# A nanobody against a putative homing endonuclease

A proline at the head of a run of three marked this site on a putative homing endonuclease. Around it lay further loops, a few strand residues and a helix bearing an arginine and an isoleucine.

Target, possibly a single domain of the protein: MKEEWRFIPGHSSYEVSNMGRVRSHKRLDSRGQPKLLSLSMTVEKPTKPRYWKVGLKPDVGQRRTMEVHRLVLITFVGPPPTIKHQGAHNDGNGLNNWLPNLKWATQAENEADKILHGTVAQGASHGKAVLTEAQVRRIKKVKKWKHGMVRAFAIEFGVQDSAISKIKLGQRWNSL

Starting nanobody: EVQLVESGGGLVQAGGSLRLSCVASGILVSTNKLAWYRQPPGNERDWVATIWRDKTEYADSVKGRFTVSRDNAKNTLYLQMNSLEPEDTATYYCWDAIFEIWGQGTLVTVSS

Structure prediction before any mutation:
């Protein structure tokens, strides 16, 4: 699926992609493109997976922290069908904001998803994704690690930072 | 602070028309994604219509009868409701998609 970018409603300086990346038009990167924003993770909770979040300044008002999966859903899909629908990840991995992995779901649907993914979710261990061989090869091609690259890979691949760091530090996937 | 205030509800006979208004503050109706929802008695608050930029979308049950629009100078969202049916009886709410802000609602009652 090709990455598509759309402006976030009420935030004309920012775009979100169908892969869950966020960029700002207030500054350009070294290639003259809108600057990719670093995302942060929500606090880990026993009953919820961690999510990506970002601070954005709306067209009117003060900066607010927004969950990225909500930005993707509102921007690409539309409003929830009813007030009881919440943003949900089909694979149970709250870090995987690829558009086909997202849906508006009711609490009943979310409980059914937890059963499908195994027993009741146990916080951070629920929905962990593993890196593919292709993704690992991309990480291993890095010759010089710069600040923020671990987080950038984690956002792109929908994994926790530690999965990237272990490859950087030679702790995993050494046979490649 | 973001606020949304609906008005224009009332009692109308089947086949009649009403126009609802939603006055916004703390956001711009010109750039925000705004929607109308309605809550029939004893039911969930269901989506009716959305407007963002020059695009509008409608629930199948209201297509052809309802029109969402806005007045940027007044920072106001409108819902024009024509050919009203008793099934359209509900409290109508405007809603901002990103900030998850609701108005207080305005009651529309359609009598047969």
């Amino acid at each position: 699926m090709k990455e598509e970018w759309r402006f976030i409603p009420g935030h004309s300086s920012y775009e979100v992609s169908n892969m869950g990346r966020v960029r700002s038009h207030k500054r350009l990167d070294s290639r003259g493109q809108p600057k990719l924003l670093s995302l942060s993770m929500t606090v880990e909770k026993p009953t919820k997976p961690r999510y990506w979040k970002v601070g954005l300044k709306p067209d009117v008002g003060q900066r607010r922290t927004m969950e990225v999966h909500r930005l993707v859903l509102i921007t690409f899909v539309g409003p929830p069908p009813t007030i009881k629908h919440q943003g949900a990840h089909n694979d149970g991995n709250g870090l995987n904001n690829w558009l086909p992995n997202l849906k508006w779901a009711t609490q009943a649907e979310n409980e059914a998803d937890k059963i499908l993914h195994g027993t009741v979710a146990q916080g951070a261990s629920h929905g962990k994704a593993v890196l593919t061989e292709a993704q690992v090869r991309r990480i291993k091609k890095v010759k010089k690690w710069k600040h923020g690259m671990v987080r950038a890979f984690a956002i792109e691949f929908g994994v926790q930072d530690s999965a990237i760091s272990k490859i950087k530090l030679g702790q995993r996937w050494n046979s490649l | 602070e973001v606020q949304l205030v609906e008005s224009g509800g009332g009692l109308v006979q089947a086949g009649g028309s009403l126009r609802l208004s939603c006055v916004a503050s703390g956001i711009l109706v010109s750039t925000n994604k705004l929607a109308w929802y309605r809550q029939p008695p004893g039911n969930e608050r269901d989506w009716v219509a959305t407007i963002w930029r020059d695009k509008t979308e409608y629930a199948d049950s209201v297509k052809g009868r309802f029109t969402v629009s806005r007045d940027n100078a007044k920072n106001t969202l409108y819902l024009q409701m024509n050919s009203l049916e008793p099934e359209d009886t509900a409290t109508y709410y405007c809603w901002d998609a990103i900030f998850e802000i609701w108005g207080q609602g305005t009651l529309v009652t359609v009598s047969s």

All structures and binding effects here were predicted by computation, and none was measured. Numbering is sequential along each chain and follows no antibody scheme. Every substitution was in the nanobody, and each trial was built on and compared with the best design so far, called the reference.

## Asn32→Ser + Trp52→Tyr

Asn32 in CDR1 grazed the target's Pro9 and Gly10, while Trp52 in CDR2 lay against Phe7 and Pro9. Predicted affinity increased, and the pair became the reference. Ser32 stayed peripheral, Tyr52 packed on Pro9 without Phe7, and the binder's Phe99 reached the target's His11. Neither substitution could be credited alone.

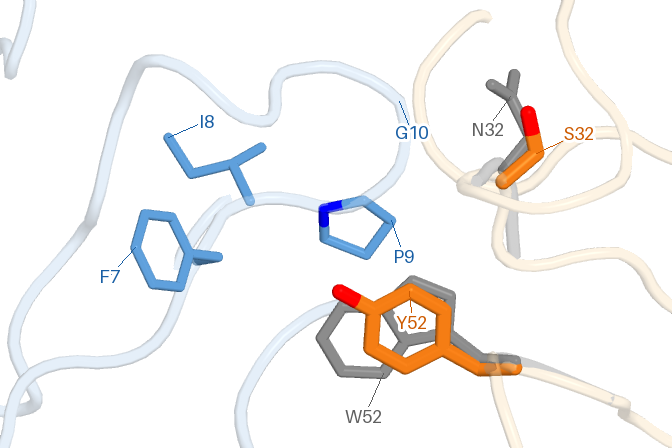
Asn32→Ser + Trp52→Tyr beside target Phe7, Ile8, Pro9 and Gly10, with old side chains gray, new ones orange and target residues blue. Only one of the repeated predictions is pictured each time, with dashes for its possible hydrogen bonds; the description keeps to bonds found in a majority of the models.

## Lys33→Leu

Lys33 in CDR1 rested on the target's Pro9 and hydrogen-bonded to the backbone of Ile74. The substitution gave a predicted gain and was carried forward. Leucine kept the Pro9 contact without that bond. The binder's Tyr52 gained a hydrogen bond to the Phe7 backbone, while its Phe99 left His11. This largely nonpolar patch probably suited a hydrocarbon better than a charge, which is costly to bury.

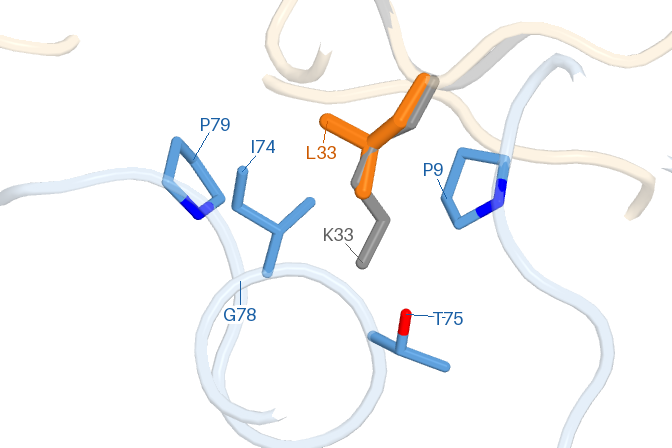
Lys33→Leu with target Pro9, Ile74 and Pro79.

## Gly26→Phe + Leu28→Arg

In CDR1, Gly26 brushed the target's Val60 and Leu28 packed against it. Together the substitutions made a poorer predicted binder and were dropped. Phe26 remained marginal, while Arg28 kept the Val60 contact and formed a salt bridge with the target's Asp59. The contacts did not explain the loss, though exposed salt bridges often contribute little.

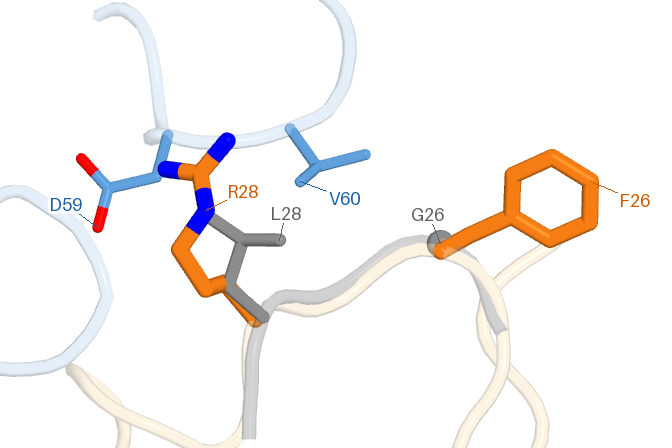
Gly26→Phe + Leu28→Arg near target Asp59 and Val60.

## Glu100→Leu

Glu100 in CDR3 lay against the target's helical Arg70 and formed a salt bridge with it. Predicted affinity fell, and glutamate was retained. Leucine still packed on the arginine but could not pair with its charge, the likely source of the loss.

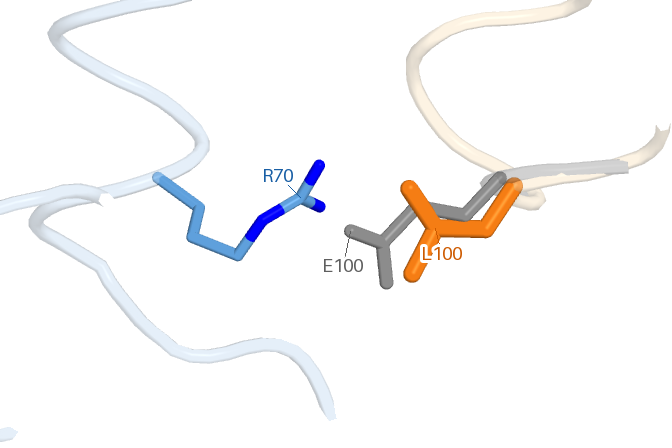
Glu100→Leu at target Arg70.

## Phe99→Asp

The ring of Phe99 in CDR3 contacted the target's Pro58 and Arg64. Predicted affinity was essentially unchanged, so the reference stood. Aspartate traded that packing for a salt bridge with Arg64, apparently an even exchange.

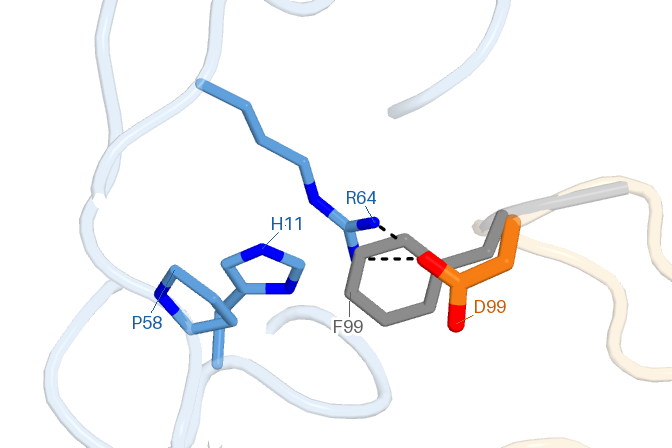
Phe99→Asp with target His11, Pro58 and Arg64.

## Ala97→Trp + Phe99→Leu

Ala97 in CDR3 packed on the target's Ile74 and hydrogen-bonded through its backbone to Arg70, while Phe99 leaned on Pro58 and Arg64. The pair was computed to be unfavorable and was set aside.

Trp97 kept the backbone bond but lay on Pro79 and Pro80, and Leu99 held only Arg64. The nanobody shifted. Despite some new contacts, its framework lost the hydrogen bonds from Tyr37 and Trp47 to the backbone of target Pro80 and Pro81, along with the packing of Glu44 on target Lys84. Tryptophan's bulk may have pried the framework away, although this trial did not isolate it.

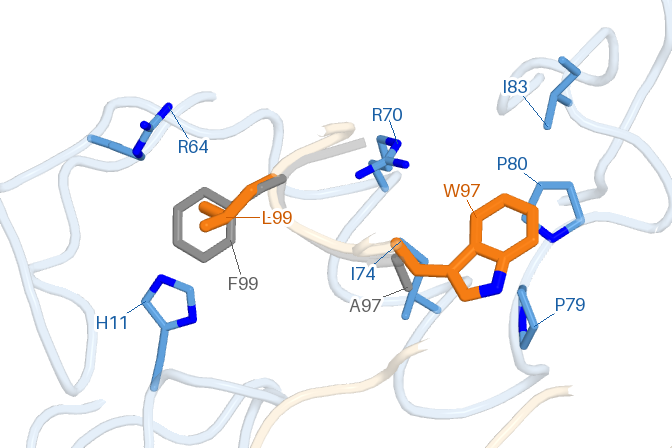
Ala97→Trp + Phe99→Leu among target Arg64, Arg70, Ile74, Pro79 and Pro80.

## Gly26→Ala

Gly26 sat at the rim of the interface, just reaching the target's Val60. The substitution was computed to be neutral and was not adopted. Alanine made equally little contact, so its methyl group probably had nothing to add.

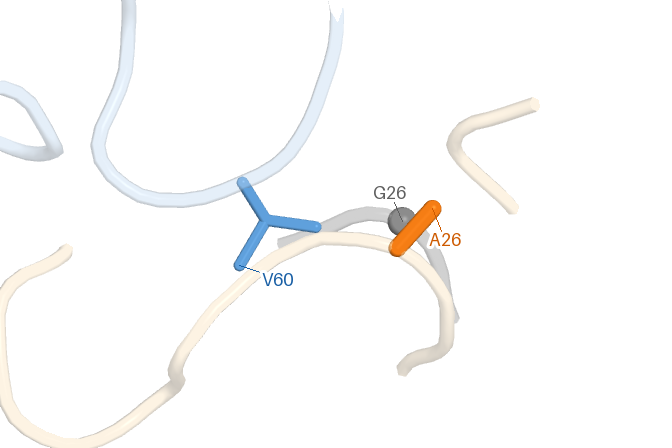
Gly26→Ala near target Val60.

## Leu33→Ile

Leu33 rested against the target's Pro9. Predicted affinity dropped sharply, and leucine stayed. The complex could no longer be modelled with confidence, leaving no contacts to interpret. Unlike leucine and lysine, isoleucine branches next to the backbone, a shape that may not have fitted here.

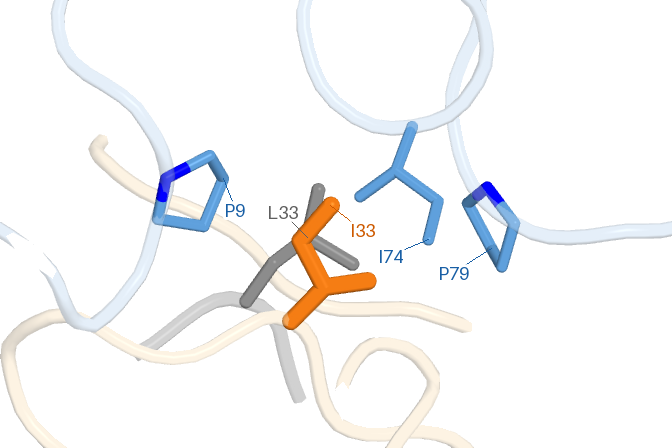
Leu33→Ile with target Pro9, Ile74 and Pro79.

## Thr31→Gly + Glu100→Tyr

Thr31 in CDR1 hydrogen-bonded to the target's Asp59 and, backbone to backbone, to Gly10. Glu100 paired with Arg70. The result was a large predicted loss, and neither substitution was kept. Gly31 preserved only the Gly10 bond, and Tyr100 packed on Arg70 without a salt bridge. Losing that charge pair probably hurt again, and glycine may also have loosened CDR1.

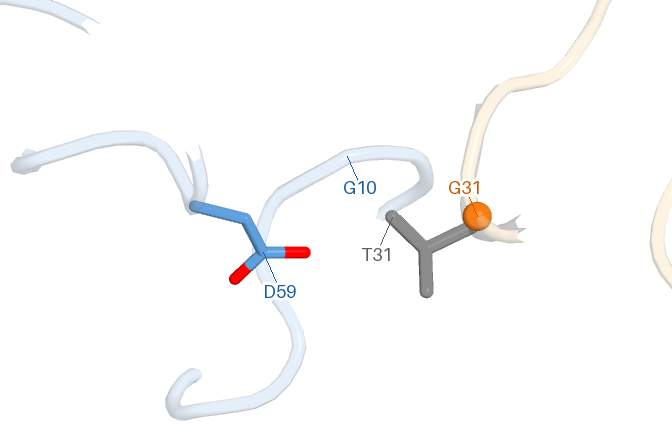
Thr31→Gly beside target Gly10 and Asp59.

## Ile27→Tyr + Thr31→Tyr

Ile27 in CDR1 skimmed the target's Val60, while Thr31 bonded to Gly10 and Asp59. This design was a far poorer predicted binder and was discarded. No reliable binding arrangement emerged. Either ring might have crowded the target or reshaped the loop.

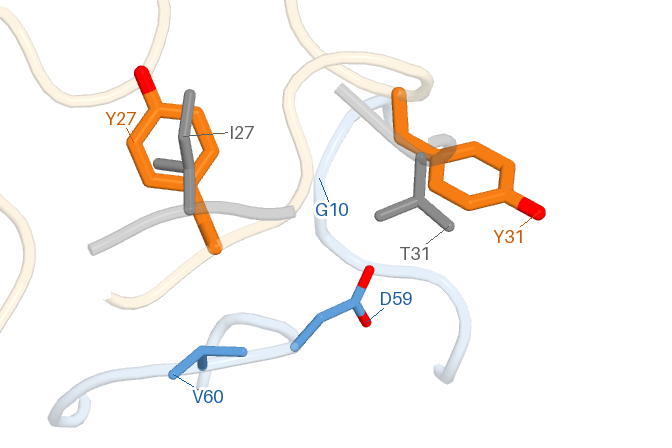
Ile27→Tyr + Thr31→Tyr with target Gly10, Asp59 and Val60.

## Ala97→Tyr

Ala97 lay against the target's Ile74, its backbone bonded to Arg70. Predicted affinity decreased, so alanine remained. Like tryptophan, tyrosine kept the Arg70 bond and moved onto Pro79 and Pro80, and the same framework contacts with Pro80, Pro81 and Lys84 disappeared. With position 99 untouched, this pointed to bulk at 97 as the cause of the disruption.

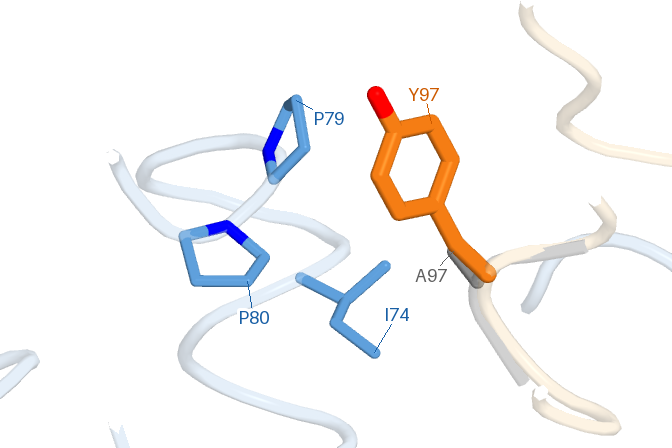
Ala97→Tyr with target Ile74, Pro79 and Pro80.

## Trp95→Tyr

Trp95, at the base of CDR3, packed on the target's Pro79 and Pro80. The substitution was computed to be favorable and joined the reference. Tyrosine only grazed Pro80, but the binder's Ala97 now reached Pro79 and its Arg53 met the target's Phe7. The smaller ring may have let its neighbors settle closer.

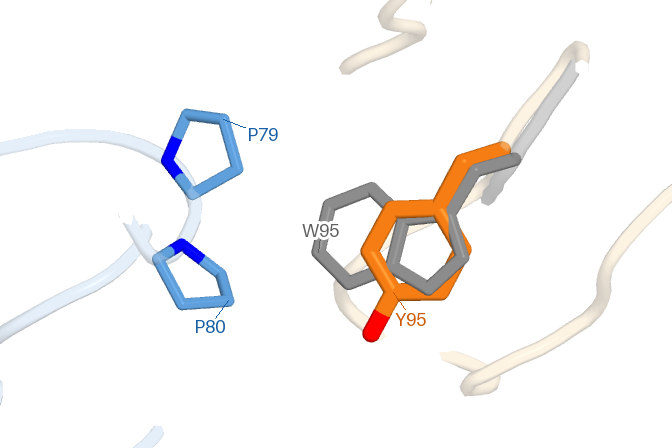
Trp95→Tyr beside target Pro79 and Pro80.

## Tyr52→Trp

Tyr52 packed on the target's Pro9 and hydrogen-bonded to the Phe7 backbone. Restoring tryptophan left predicted affinity about level, and tyrosine was kept. Trp52 held Pro9 without the hydrogen bond, and the binder's Leu33 lost a contact it had by then made with the target's Ile74. In this background, either aromatic seemed adequate against the proline.

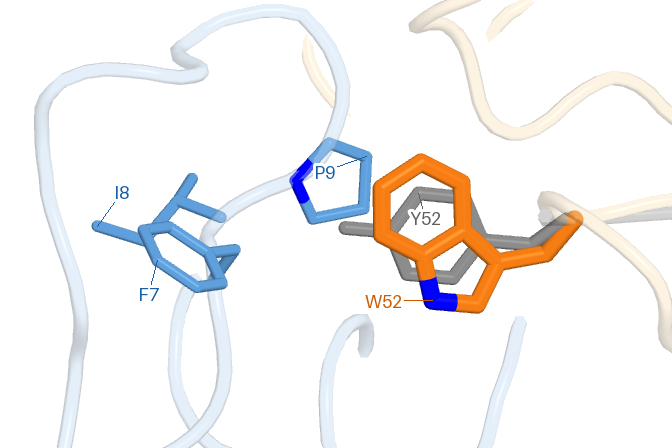
Tyr52→Trp with target Phe7, Ile8 and Pro9.

## Ala35→Ile

Ala35, at the end of CDR1, made only glancing contact with the target's Pro79. Predicted affinity fell steeply, and the reference was unchanged. Isoleucine packed on Pro79, but the binder's Arg45 and Trp47 lost their backbone hydrogen bonds to target Ile83 and Pro81, and Leu33 left Ile74. The larger side chain probably acted as a wedge between the proteins.

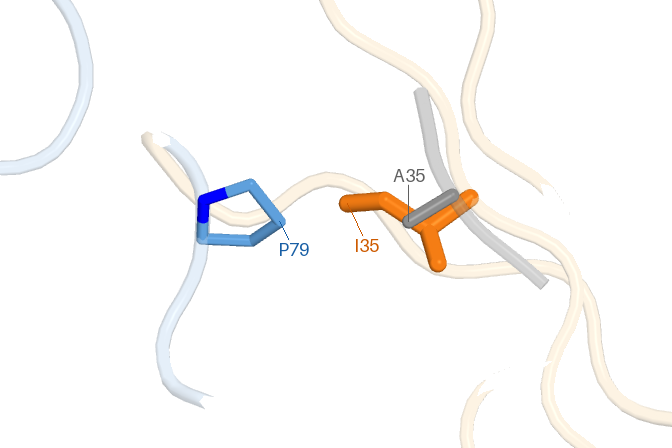
Ala35→Ile at target Pro79.

## Thr31→Val

Thr31 bonded to the target's Gly10 through its backbone and also hydrogen-bonded to Asp59. There was no clear predicted gain or loss, so threonine stayed. Valine, similar in shape but lacking the hydroxyl, kept only the Gly10 bond. The binder's Tyr37 picked up target Thr82, and its Arg53 left Phe7. The Asp59 bond thus appeared dispensable, and a compact, branched shape may have mattered more.

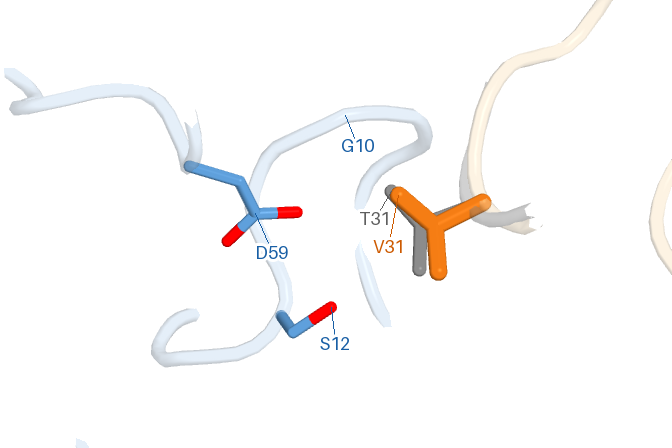
Thr31→Val with target Gly10, Ser12 and Asp59.

## Gly26→Glu

Gly26 lay just within reach of the target's Val60. Predicted affinity held steady, and the substitution was not carried forward. Glutamate scarcely met Val60 either, so its charge was probably left in solvent.

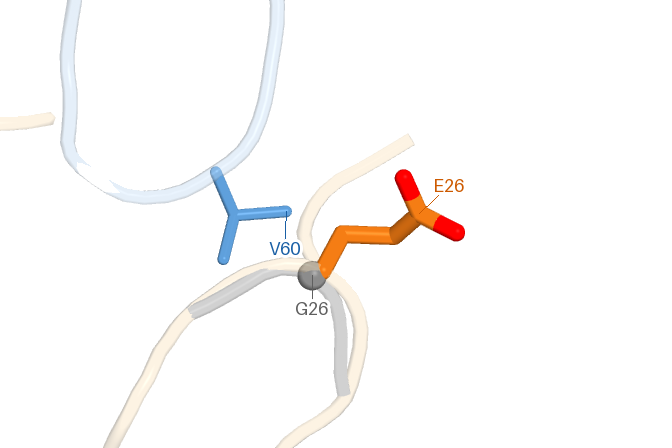
Gly26→Glu near target Val60.

## Leu28→Val + Ala35→Gly

Leu28 packed on the target's Val60, and Ala35 lightly touched Pro79. The combination brought a predicted loss and was not kept. Val28 only brushed Asp59 and Val60, and Gly35 had no stable target contact, although the binder's Tyr95 now packed on Pro80. Either truncation could have removed useful nonpolar surface.

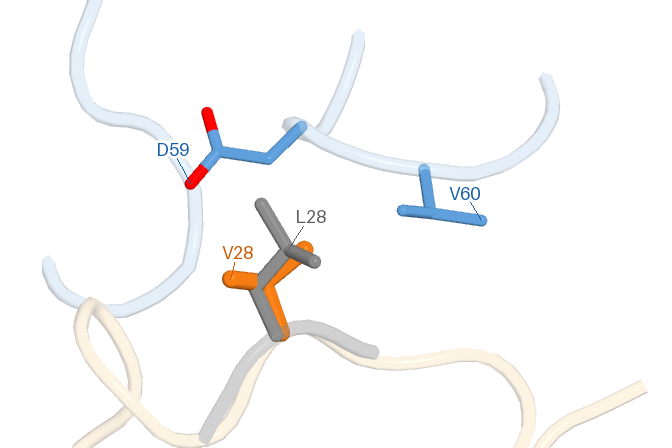
Leu28→Val beside target Asp59 and Val60.

## Ile98→Val

Ile98 in CDR3 packed on the target's Pro9 and Ile74. Valine made a comparable predicted binder, and the reference stood. It kept both contacts and also touched Met66, while the binder's Leu33 lost Ile74. Either branched hydrocarbon seemed to serve this patch.

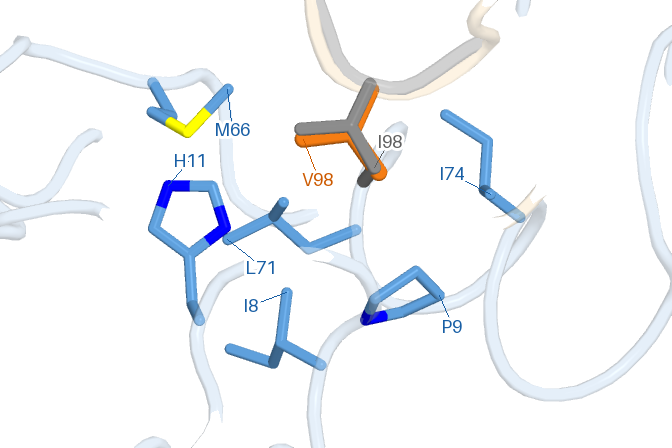
Ile98→Val among target Pro9, Met66, Leu71 and Ile74.

## The best design

The best design carried Asn32→Ser + Lys33→Leu + Trp52→Tyr + Trp95→Tyr. Its predicted affinity was far above that of the start, and its interface was modelled with confidence.

Final nanobody: EVQLVESGGGLVQAGGSLRLSCVASGILVSTSLLAWYRQPPGNERDWVATIYRDKTEYADSVKGRFTVSRDNAKNTLYLQMNSLEPEDTATYYCYDAIFEIWGQGTLVTVSS

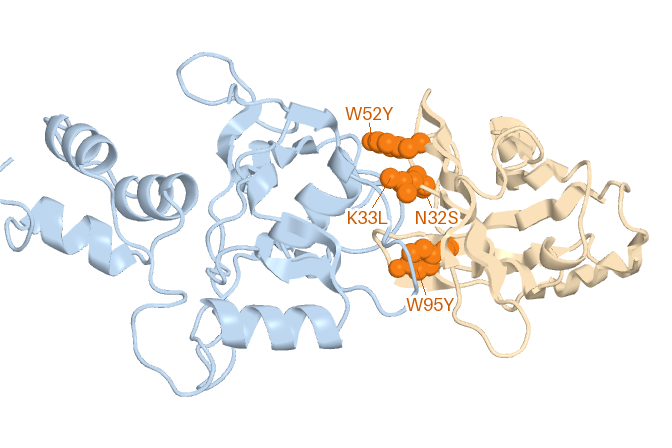
The whole final complex, with the target pale blue, the nanobody pale orange and the side chains that differ from the start as orange spheres.

## What the target wants

The predictions favored nonpolar cover for the target's Pro9, Ile74 and Pro79: leucine at binder position 33, isoleucine or valine at 98, and tyrosine or tryptophan at 52. At the target's Arg70 they favored the salt bridge from Glu100. Threonine or valine served at binder position 31 against Gly10, and phenylalanine or aspartate at 99 against Arg64. Leu28 against Val60 was replaced only in paired substitutions, both predicted losses, while position 26 tolerated alanine and glutamate.

Along the target's proline run, the predictions favored restraint in size, with alanine at binder positions 35 and 97 and tyrosine over tryptophan at 95. This appeared to let framework residues Tyr37, Arg45 and Trp47 hydrogen-bond to the target backbone at Pro80, Ile83 and Pro81, with Glu44 pairing with target Lys84. The changes to avoid, by these predictions, were bulk at 35 or 97, isoleucine at 33 and loss of the negative charge at 100.